# Redesigning a minibinder against a Bursaphelenchus MD-2-related protein

The starting design is a 66-residue minibinder built largely from β-strands. It lies against an MD-2-related lipid-recognition domain-containing protein from Bursaphelenchus, or possibly one domain of that protein.

Target sequence: MKLFLLCFLATVSAFPQNVIDDVHVLEDCAFPNNTDTKFHTYNCDDNVQIQVIDAVVLNRDTQQEIYPVDVKVPLLIKLRSKNNGDPITSNKVDVELAEFSKSWVTRKCQWNSVPTFGLLKNIDGCEFAKNCPLQSGDLDLLLPLDLSKYSKILKFLTGNKAYQLKIVMKDDKNENRPISCVMAQLKFSS

Starting binder: MNLKRINDMEVLSYEEEEKYVAVNLRYGDREMEGLLWKEDGIWMVRLLIIVDGKPYTEIMPVEVVQ

Predicted complex (target, then binder):
């Protein structure tokens, strides 16, 4: 028999010196989907009425494309899209953030959630006036990003990792029915 | 809240925000910044460590001593 179990549940000092001493090893994930050189996007829900065809990140003031993405300038994500349904008069936007990094548990490169502490939830999609109403047919969705008010969190977003935004738009006049789902994978300029 | 230590890291200072605590930490001769929050009953920290001018970040569960 057997057993044993003794588990010495070593609690865990699982993290002390090794994490700090090994910092360079843990940051060595390759950029997926060519995100080291280009913005990568795709639709994450085929059953919503607005589908994105392509996307670009612009400097909002100059309207010039930027990549890698510089969080210090006013940004505009332009999503060339198609609304296959009726016009949408008002919408809210939720954004989830992830980084492509090694998991401390699995030690494999994977998308790991990054907390945004609710700061990127329920964003007024009509704050940029050209987004409301969302007309039927061909449509440019304009998502202004001003990240300057999140400076305590932004310093933790580094140029040596790929990041992923999951952007969900909801019709807030119709029980928050989802109307668009876009994955945007990118690199920050540091 | 009275934060004294996060794992083996000394808490030098902290500022409570609505959803997280911004912390300044020391481990040995190394000072670093962090964001501390509780997720499903587990304390979590995101650390920012600068080594030779290069930033490193990591998110991990921790024990908090108050």
């Amino acid at each position: 028999m057997k057993l044993f179990l003794l588990c010495f549940l070593a609690t865990v000092s699982a993290f002390p010196q090794n994490v700090i001493d090994d910092v360079h090893v843990l940051e060595d994930c390759a950029f997926p989907n060519n995100t080291d050189t280009k913005f990568h996007t795709y639709n994450c829900d085929d059953n919503v009425q607005i589908q994105v065809i392509d996307a670009v990140v612009l400097n909002r003031d100059t309207q010039q494309e930027i990549y890698p993405v510089d969080v210090k300038v006013p940004l505009l994500i332009k999503l060339r899209s198609k609304n296959n349904g009726d016009p949408i008069t008002s919408n809210k936007v939720d954004v989830e953030l992830a980084e492509f990094s090694k998991s401390w548990v699995t030690r494999k490169c994977q998308w790991n959630s990054v907390p945004t502490f609710g700061l990127l939830k329920n964003i007024d999609g009509c704050e940029f006036a050209k987004n409301c109403p969302l007309q039927s047919g061909d449509l440019d969705l304009l998502l202004p990003l001003d990240l300057s008010k999140y400076s305590k969190i932004l310093k933790f977003l580094t140029g040596n990792k790929a990041y992923q935004l999951k952007i969900v738009m909801k019709d807030d006049k119709n029980e928050n029915r989802p109307i668009s789902c876009v994955m945007a994978q990118l690199k920050f300029s540091s | 809240m009275n934060l004294k230590r996060i794992n083996d890291m000394e808490v030098l200072s902290y500022e409570e925000e609505e959803k997280y605590v911004a912390v300044n930490l020391r481990y040995g001769d190394r000072e670093m910044e962090g964001l501390l929050w509780k997720e499903d009953g587990i304390w979590m920290v995101r650390l920012l460590i600068i080594v030779d001018g290069k930033p490193y970040t990591e998110i991990m569960p921790v024990e908090v001593v108050q």

The binder's Y20, L35, W37 and L48 cover a hydrophobic patch formed by the target's P115, F117, I153 and F156. Around it, binder E15 and E17 form salt bridges with target K152, binder E33 with target K155, and binder R46 with target E99. The binder's Y27, M32, Y56 and M60 meet a helical stretch near the target's N-terminus, including V19, I20 and L26.

Every structure and binding effect described here is a computational prediction, with nothing measured. Each step mutates the incumbent, the best design so far, and is compared with it.

## Step 1: E17→D and M32→Q

This pair is predicted to be damaging. In its loop, the shorter aspartate loses the salt bridge to target K152. On strand 4, methionine rested against target I20, which the polar glutamine only grazes. Either loss could matter, and neither mutation is kept.

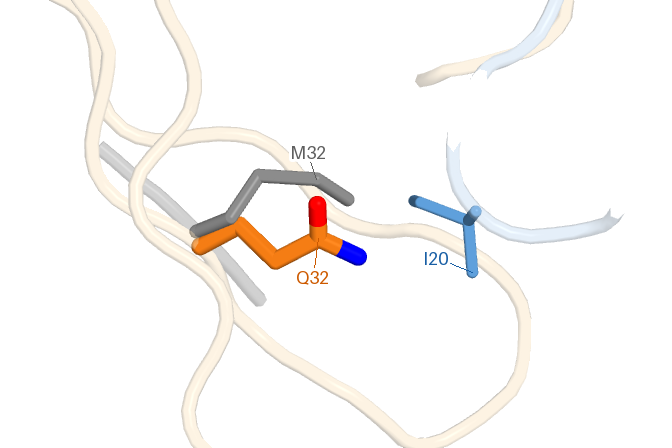
M32→Q beside target I20, with the old side chain in gray, the new one in orange and target residues in blue. The close-ups each come from a single predicted structure, whose polar contacts are dashed; the description keeps to bonds found in a majority of the models.

## Step 2: W37→Y and E63→T

Both mutations together are predicted to be tolerated, with no clear gain. Tyrosine on strand 4 covers target P115 and F117 as tryptophan did, suggesting that a smaller aromatic ring can serve. Binder loop position 63 makes no lasting contact in either form. The starting design remains the incumbent.

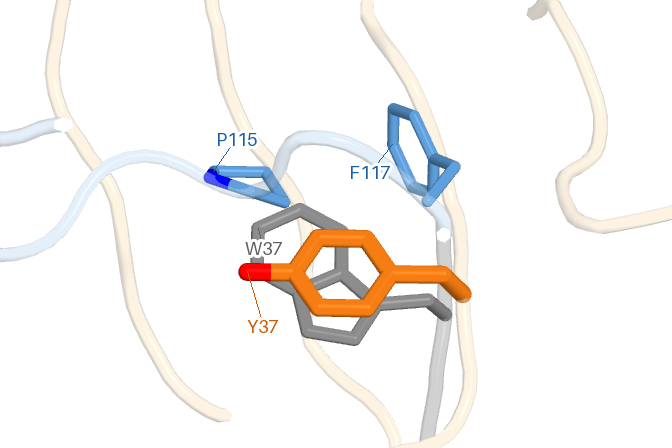
W37→Y with target P115 and F117.

## Step 3: K19→N and M60→F

The result is expected to be a stronger binder. Asparagine keeps the loop's contact with target F117 and adds a hydrogen bond to that residue's backbone, a job well suited to a short amide. On strand 7, phenylalanine lies against target P16, where methionine met V19. Binder L47 also gains contact with target I20. This step cannot divide the credit, and both mutations enter the incumbent.

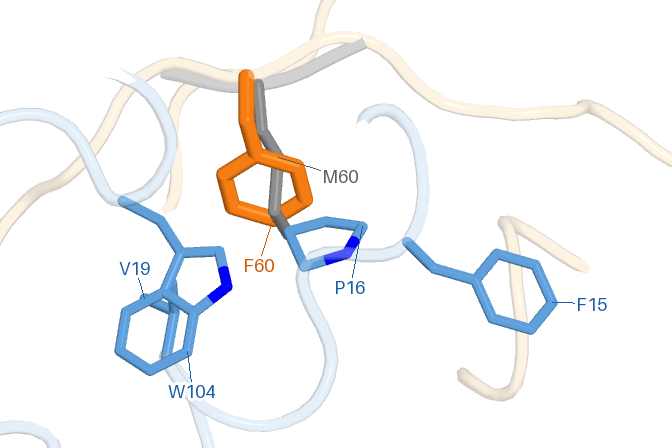
M60→F with target F15, P16, V19 and W104.

## Step 4: G34→A

Predicted binding is essentially unchanged. Glycine and alanine at this strand 4 position both just brush target F156, so the added methyl seems to fit without contributing much. Binder E58 and F60 pick up contact with target F15, to no clear benefit. The incumbent keeps glycine.

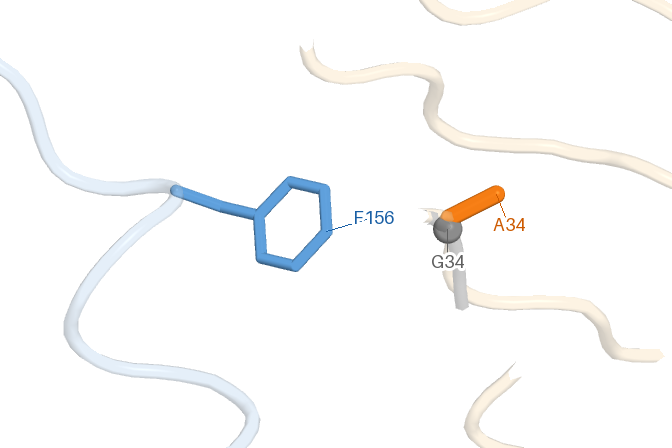
G34→A near target F156.

## Step 5: V51→T and I59→Y

These mutations are expected to make a weaker binder. Threonine on strand 5 sits closer to target V23 than valine did. On strand 7, tyrosine gives up isoleucine's hydrophobic contact with target V114 to lie against S113 and hydrogen-bond to its backbone. Binder K54 gains a salt bridge with target D28, while binder R46 loses its hydrogen bond to the backbone of target F156. The new polar contacts apparently fail to compensate, and the pair is dropped.

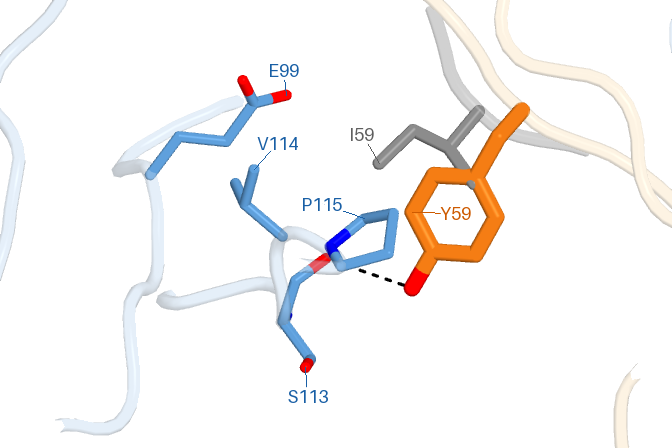
I59→Y with target E99, S113, V114 and P115.

## Step 6: E33→Y and V51→A

Here the prediction is severely damaging. Tyrosine on strand 4 touches target K155 and F156 and hydrogen-bonds to the backbone of K152, but it cannot replace glutamate's salt bridge to K155. Alanine settles against target V23, and binder R46 again loses its backbone hydrogen bond. Removing an acid from beside the target's lysines is a plausible cause, though shrinking binder V51 may also contribute. Neither mutation survives.

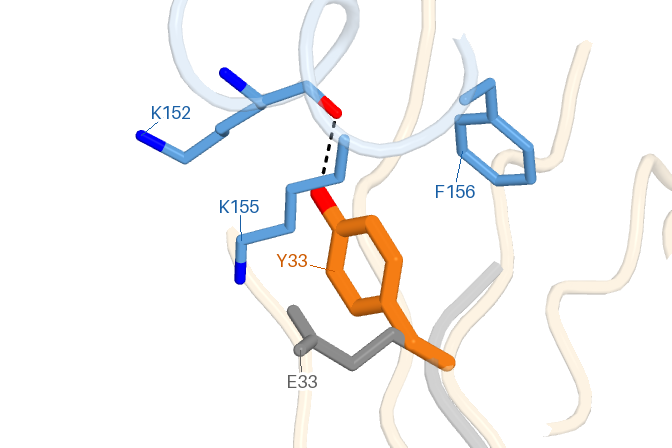
E33→Y with target K152, K155 and F156.

## Step 7: D8→S and L48→W

A much weaker binder is expected from this pair. Binder loop residue 8 leaves target Q17 and only skims D21. On strand 5, tryptophan meets target K155 and F156, just as leucine did, and binder T57 gains contact with F156. The large ring may fit poorly in leucine's space, but the contacts alone do not explain so large a drop. The incumbent stands.

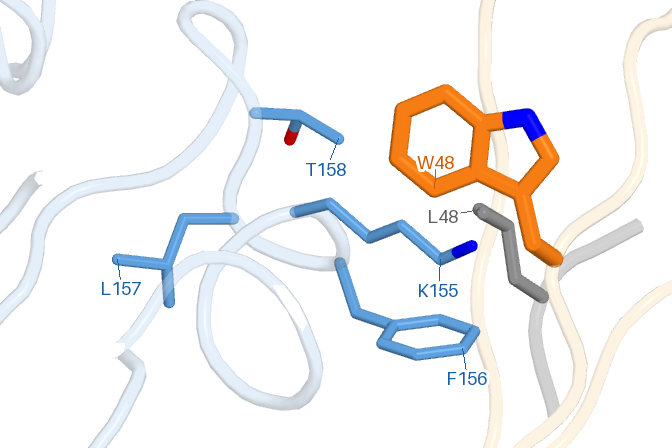
L48→W with target K155, F156, L157 and T158.

## Step 8: Y20→I

This single mutation is predicted to be damaging. The binder's loop tyrosine spans target F117 and I153, whereas isoleucine reaches only F117. Binder N19 and L35 also lose their packing against F117. Hydrophobicity alone seems insufficient here, with the long, flat ring probably supporting its neighbors too. Tyrosine stays.

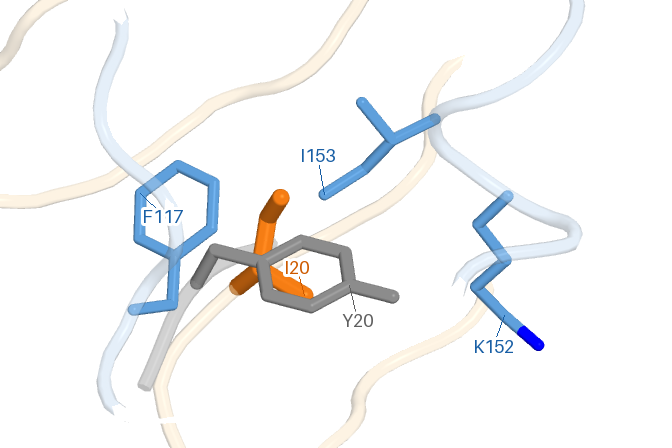
Binder Y20→I with target F117, K152 and I153.

## Step 9: E15→A

The alanine variant is expected to be a weaker binder. Trimming this strand 2 side chain removes its salt bridge to target K152, and binder M9 and L47 lose contact with target I20. The charge pair seems useful even though binder E17 can engage the same lysine. Glutamate is retained.

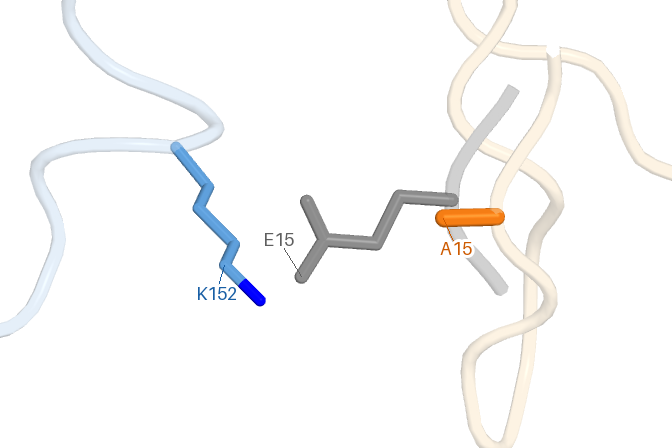
Binder E15→A beside target K152.

## Step 10: N7→I and A22→E

Together these are predicted to be damaging. Isoleucine gives the binder's loop a new contact with target P16, and glutamate on strand 3 forms a salt bridge with target K152, which alanine scarcely reached. Despite these and other gains, binder Y20 and L35 both lose target I153, and binder E33 no longer nestles against K155. The additions may come at the expense of the central hydrophobic fit. Both are discarded.

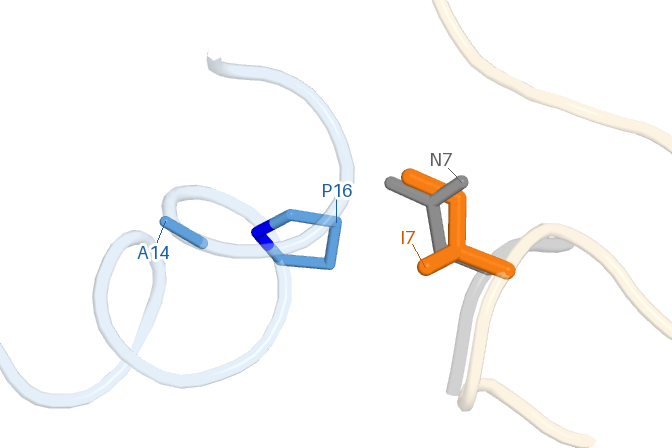
N7→I with target A14 and P16.

## Step 11: L35→M and W37→F

This combination is expected to be a far weaker binder. Both strand 4 positions keep their partners: target F117, I153 and F156 for residue 35, and target P115 and F117 for residue 37. Elsewhere, binder E33 and L48 lose packing against target K155, while binder Y27 gains a hydrogen bond to target D21.

These shifts do not readily account for the size of the effect. The tolerance of tyrosine at binder position 37 casts some suspicion on the flexible methionine, but phenylalanine also lacks the polar group that tyrosine and tryptophan carry. The incumbent is unchanged.

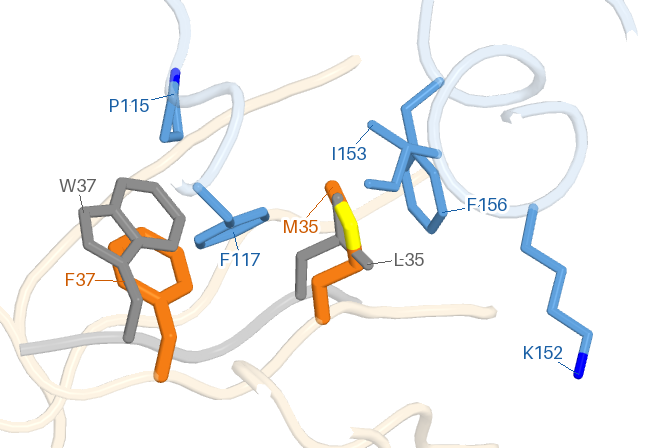
L35→M and W37→F with target P115, F117, K152, I153 and F156.

## Step 12: P55→S

Serine is predicted to be damaging here. Proline on strand 6 rests against target T158, and its backbone hydrogen-bonds to target N160. Serine is only loosely in touch with either. Proline's ring probably supplies both a nonpolar surface and a backbone shape suited to that bond, and it stays.

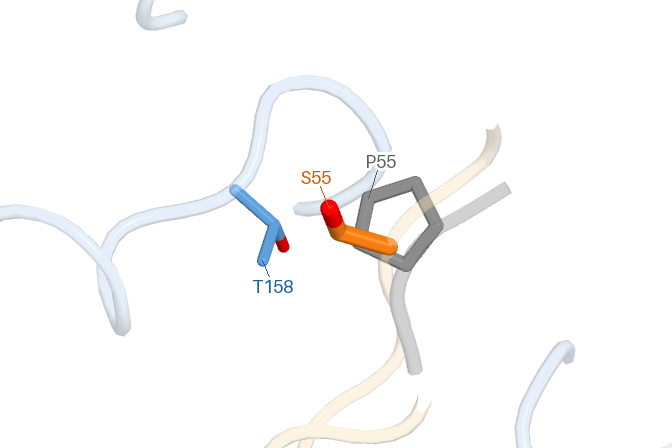
P55→S beside target T158.

## Step 13: E58→P

This loop mutation is predicted to be advantageous. Glutamate touched target V19 and L26 and hydrogen-bonded to the backbone of target W104, while proline keeps only V19. Binder T57 gains contact with target F156, but binder R46 loses its backbone hydrogen bond and binder L48 slips from target K155.

The contacts do not explain the gain. Proline may stiffen the loop in a useful shape, or spare a charge from sitting among hydrophobic side chains. P58 joins the incumbent.

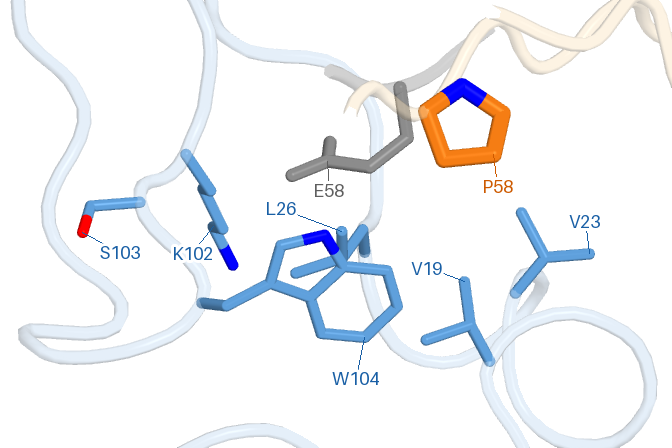
E58→P with target V19, V23, L26, K102, S103 and W104.

## Step 14: E15→K

Reversing this charge is expected to give a weaker binder. The salt bridge from strand 2 to target K152 is replaced by two positive groups near each other. Together with the alanine result, this points to a preference for an acid at binder position 15. The incumbent keeps glutamate.

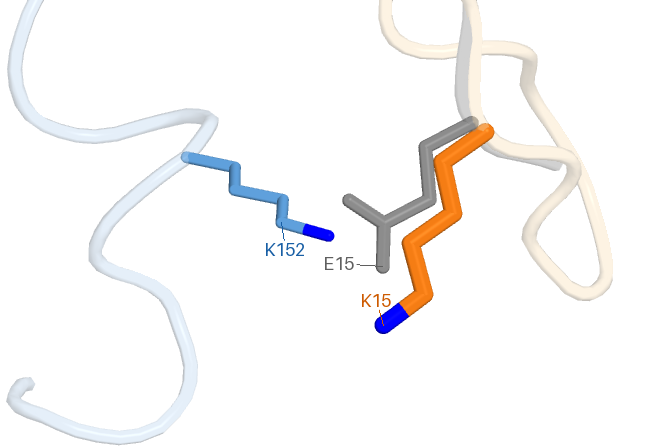
Binder E15→K beside target K152.

## Step 15: F60→M

Restoring the original methionine is predicted to be tolerated, leaving binding about level. Phenylalanine on strand 7 now contacts target V19, and methionine reaches both V19 and F15. Binder Y27 gains a hydrogen bond to target N18. Since either hydrophobic side chain serves, K19→N is the likelier source of the gain in step 3, although the background now includes P58. The incumbent retains F60.

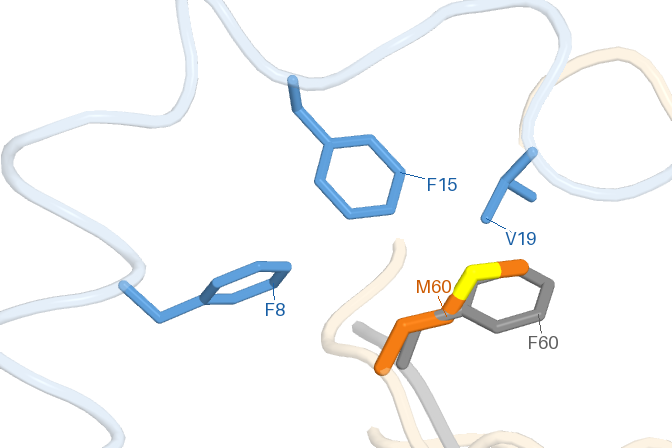
F60→M with target F8, F15 and V19.

## Step 16: Y20→H and Y27→W

The predicted effect is strongly damaging. Histidine in the binder's loop keeps target F117 but misses I153, as isoleucine did. On strand 3, tryptophan lies along target N18, V19 and I20, giving up tyrosine's hydrogen bond to target D21. Binder L35 also loses target I153, and binder P55 loses its bond to target N160. Poorer coverage of I153 fits both substitutions tried at binder Y20, though the tryptophan may share the blame. The pair is rejected.

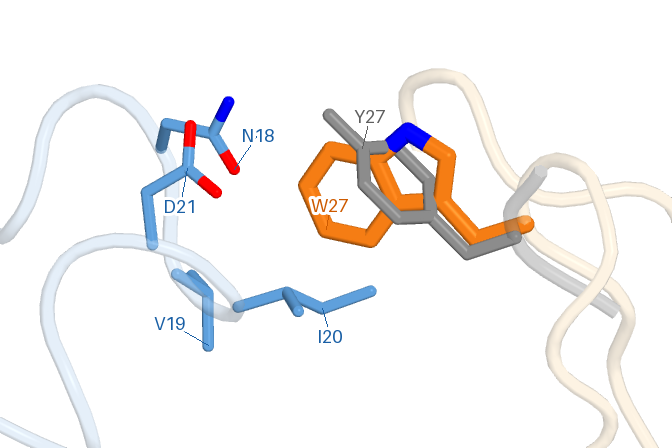
Y27→W with target N18, V19, I20 and D21.

## Step 17: R46→W

With tryptophan, the design is expected to be a stronger binder. Arginine on strand 5 formed a salt bridge with target E99 and touched F156, but also sat near the positive charge of target K161. Tryptophan gives up the salt bridge and fits among target V114, P115, I153, F156 and L157. Binder L48 regains target K155, while binder I59 and P61 gain target V114 and F15, respectively. Filling this hydrophobic pocket and removing the repulsion probably outweigh the lost charge pair. W46 is kept.

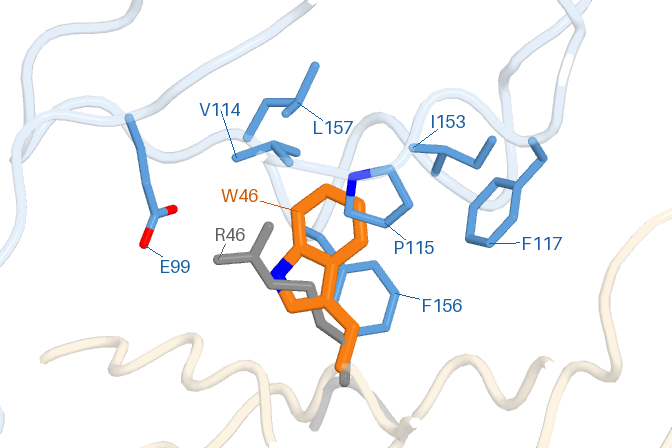
R46→W with target E99, V114, P115, F117, I153, F156 and L157.

## The final design

The best design overall carries K19→N, R46→W, E58→P and M60→F. It is expected to be a far stronger binder than the start, and its interface is predicted with confidence.

Final binder: MNLKRINDMEVLSYEEEENYVAVNLRYGDREMEGLLWKEDGIWMVWLLIIVDGKPYTPIFPVEVVQ

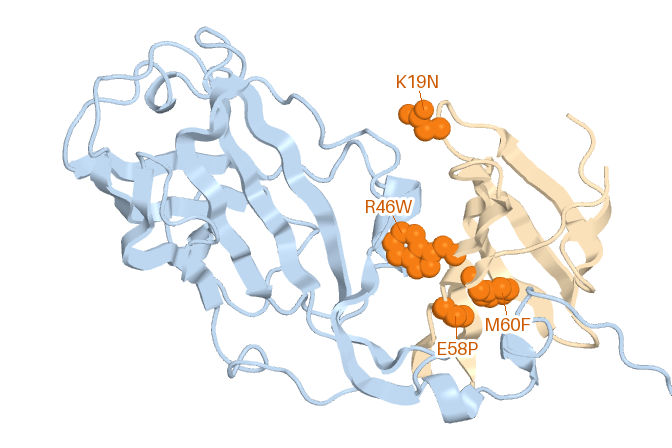
The whole final complex, with the target in pale blue, the binder in pale orange and side chains that differ from the start as orange spheres.

## What this target wants from a binder

The predictions favor close coverage of the target's hydrophobic patch around V114, P115, F117, I153, F156 and L157. On the binder, that means tryptophan at 46, tyrosine at 20, and tryptophan or tyrosine at 37. The leucines at 35 and 48 look worth preserving, though each was changed only as part of a pair.

At the rim, the models favor binder E15 facing target K152 and, on evidence from paired mutations, binder E17 and E33 facing target K152 and K155. Binder N19 offers a hydrogen bond to the backbone of target F117. Prolines suit binder positions 55 and 58, and position 60 accepts phenylalanine or methionine.

The predictions argue against removing or reversing the rim's negative charges, shortening binder Y20, and adding outlying contacts while loosening the hold on target I153.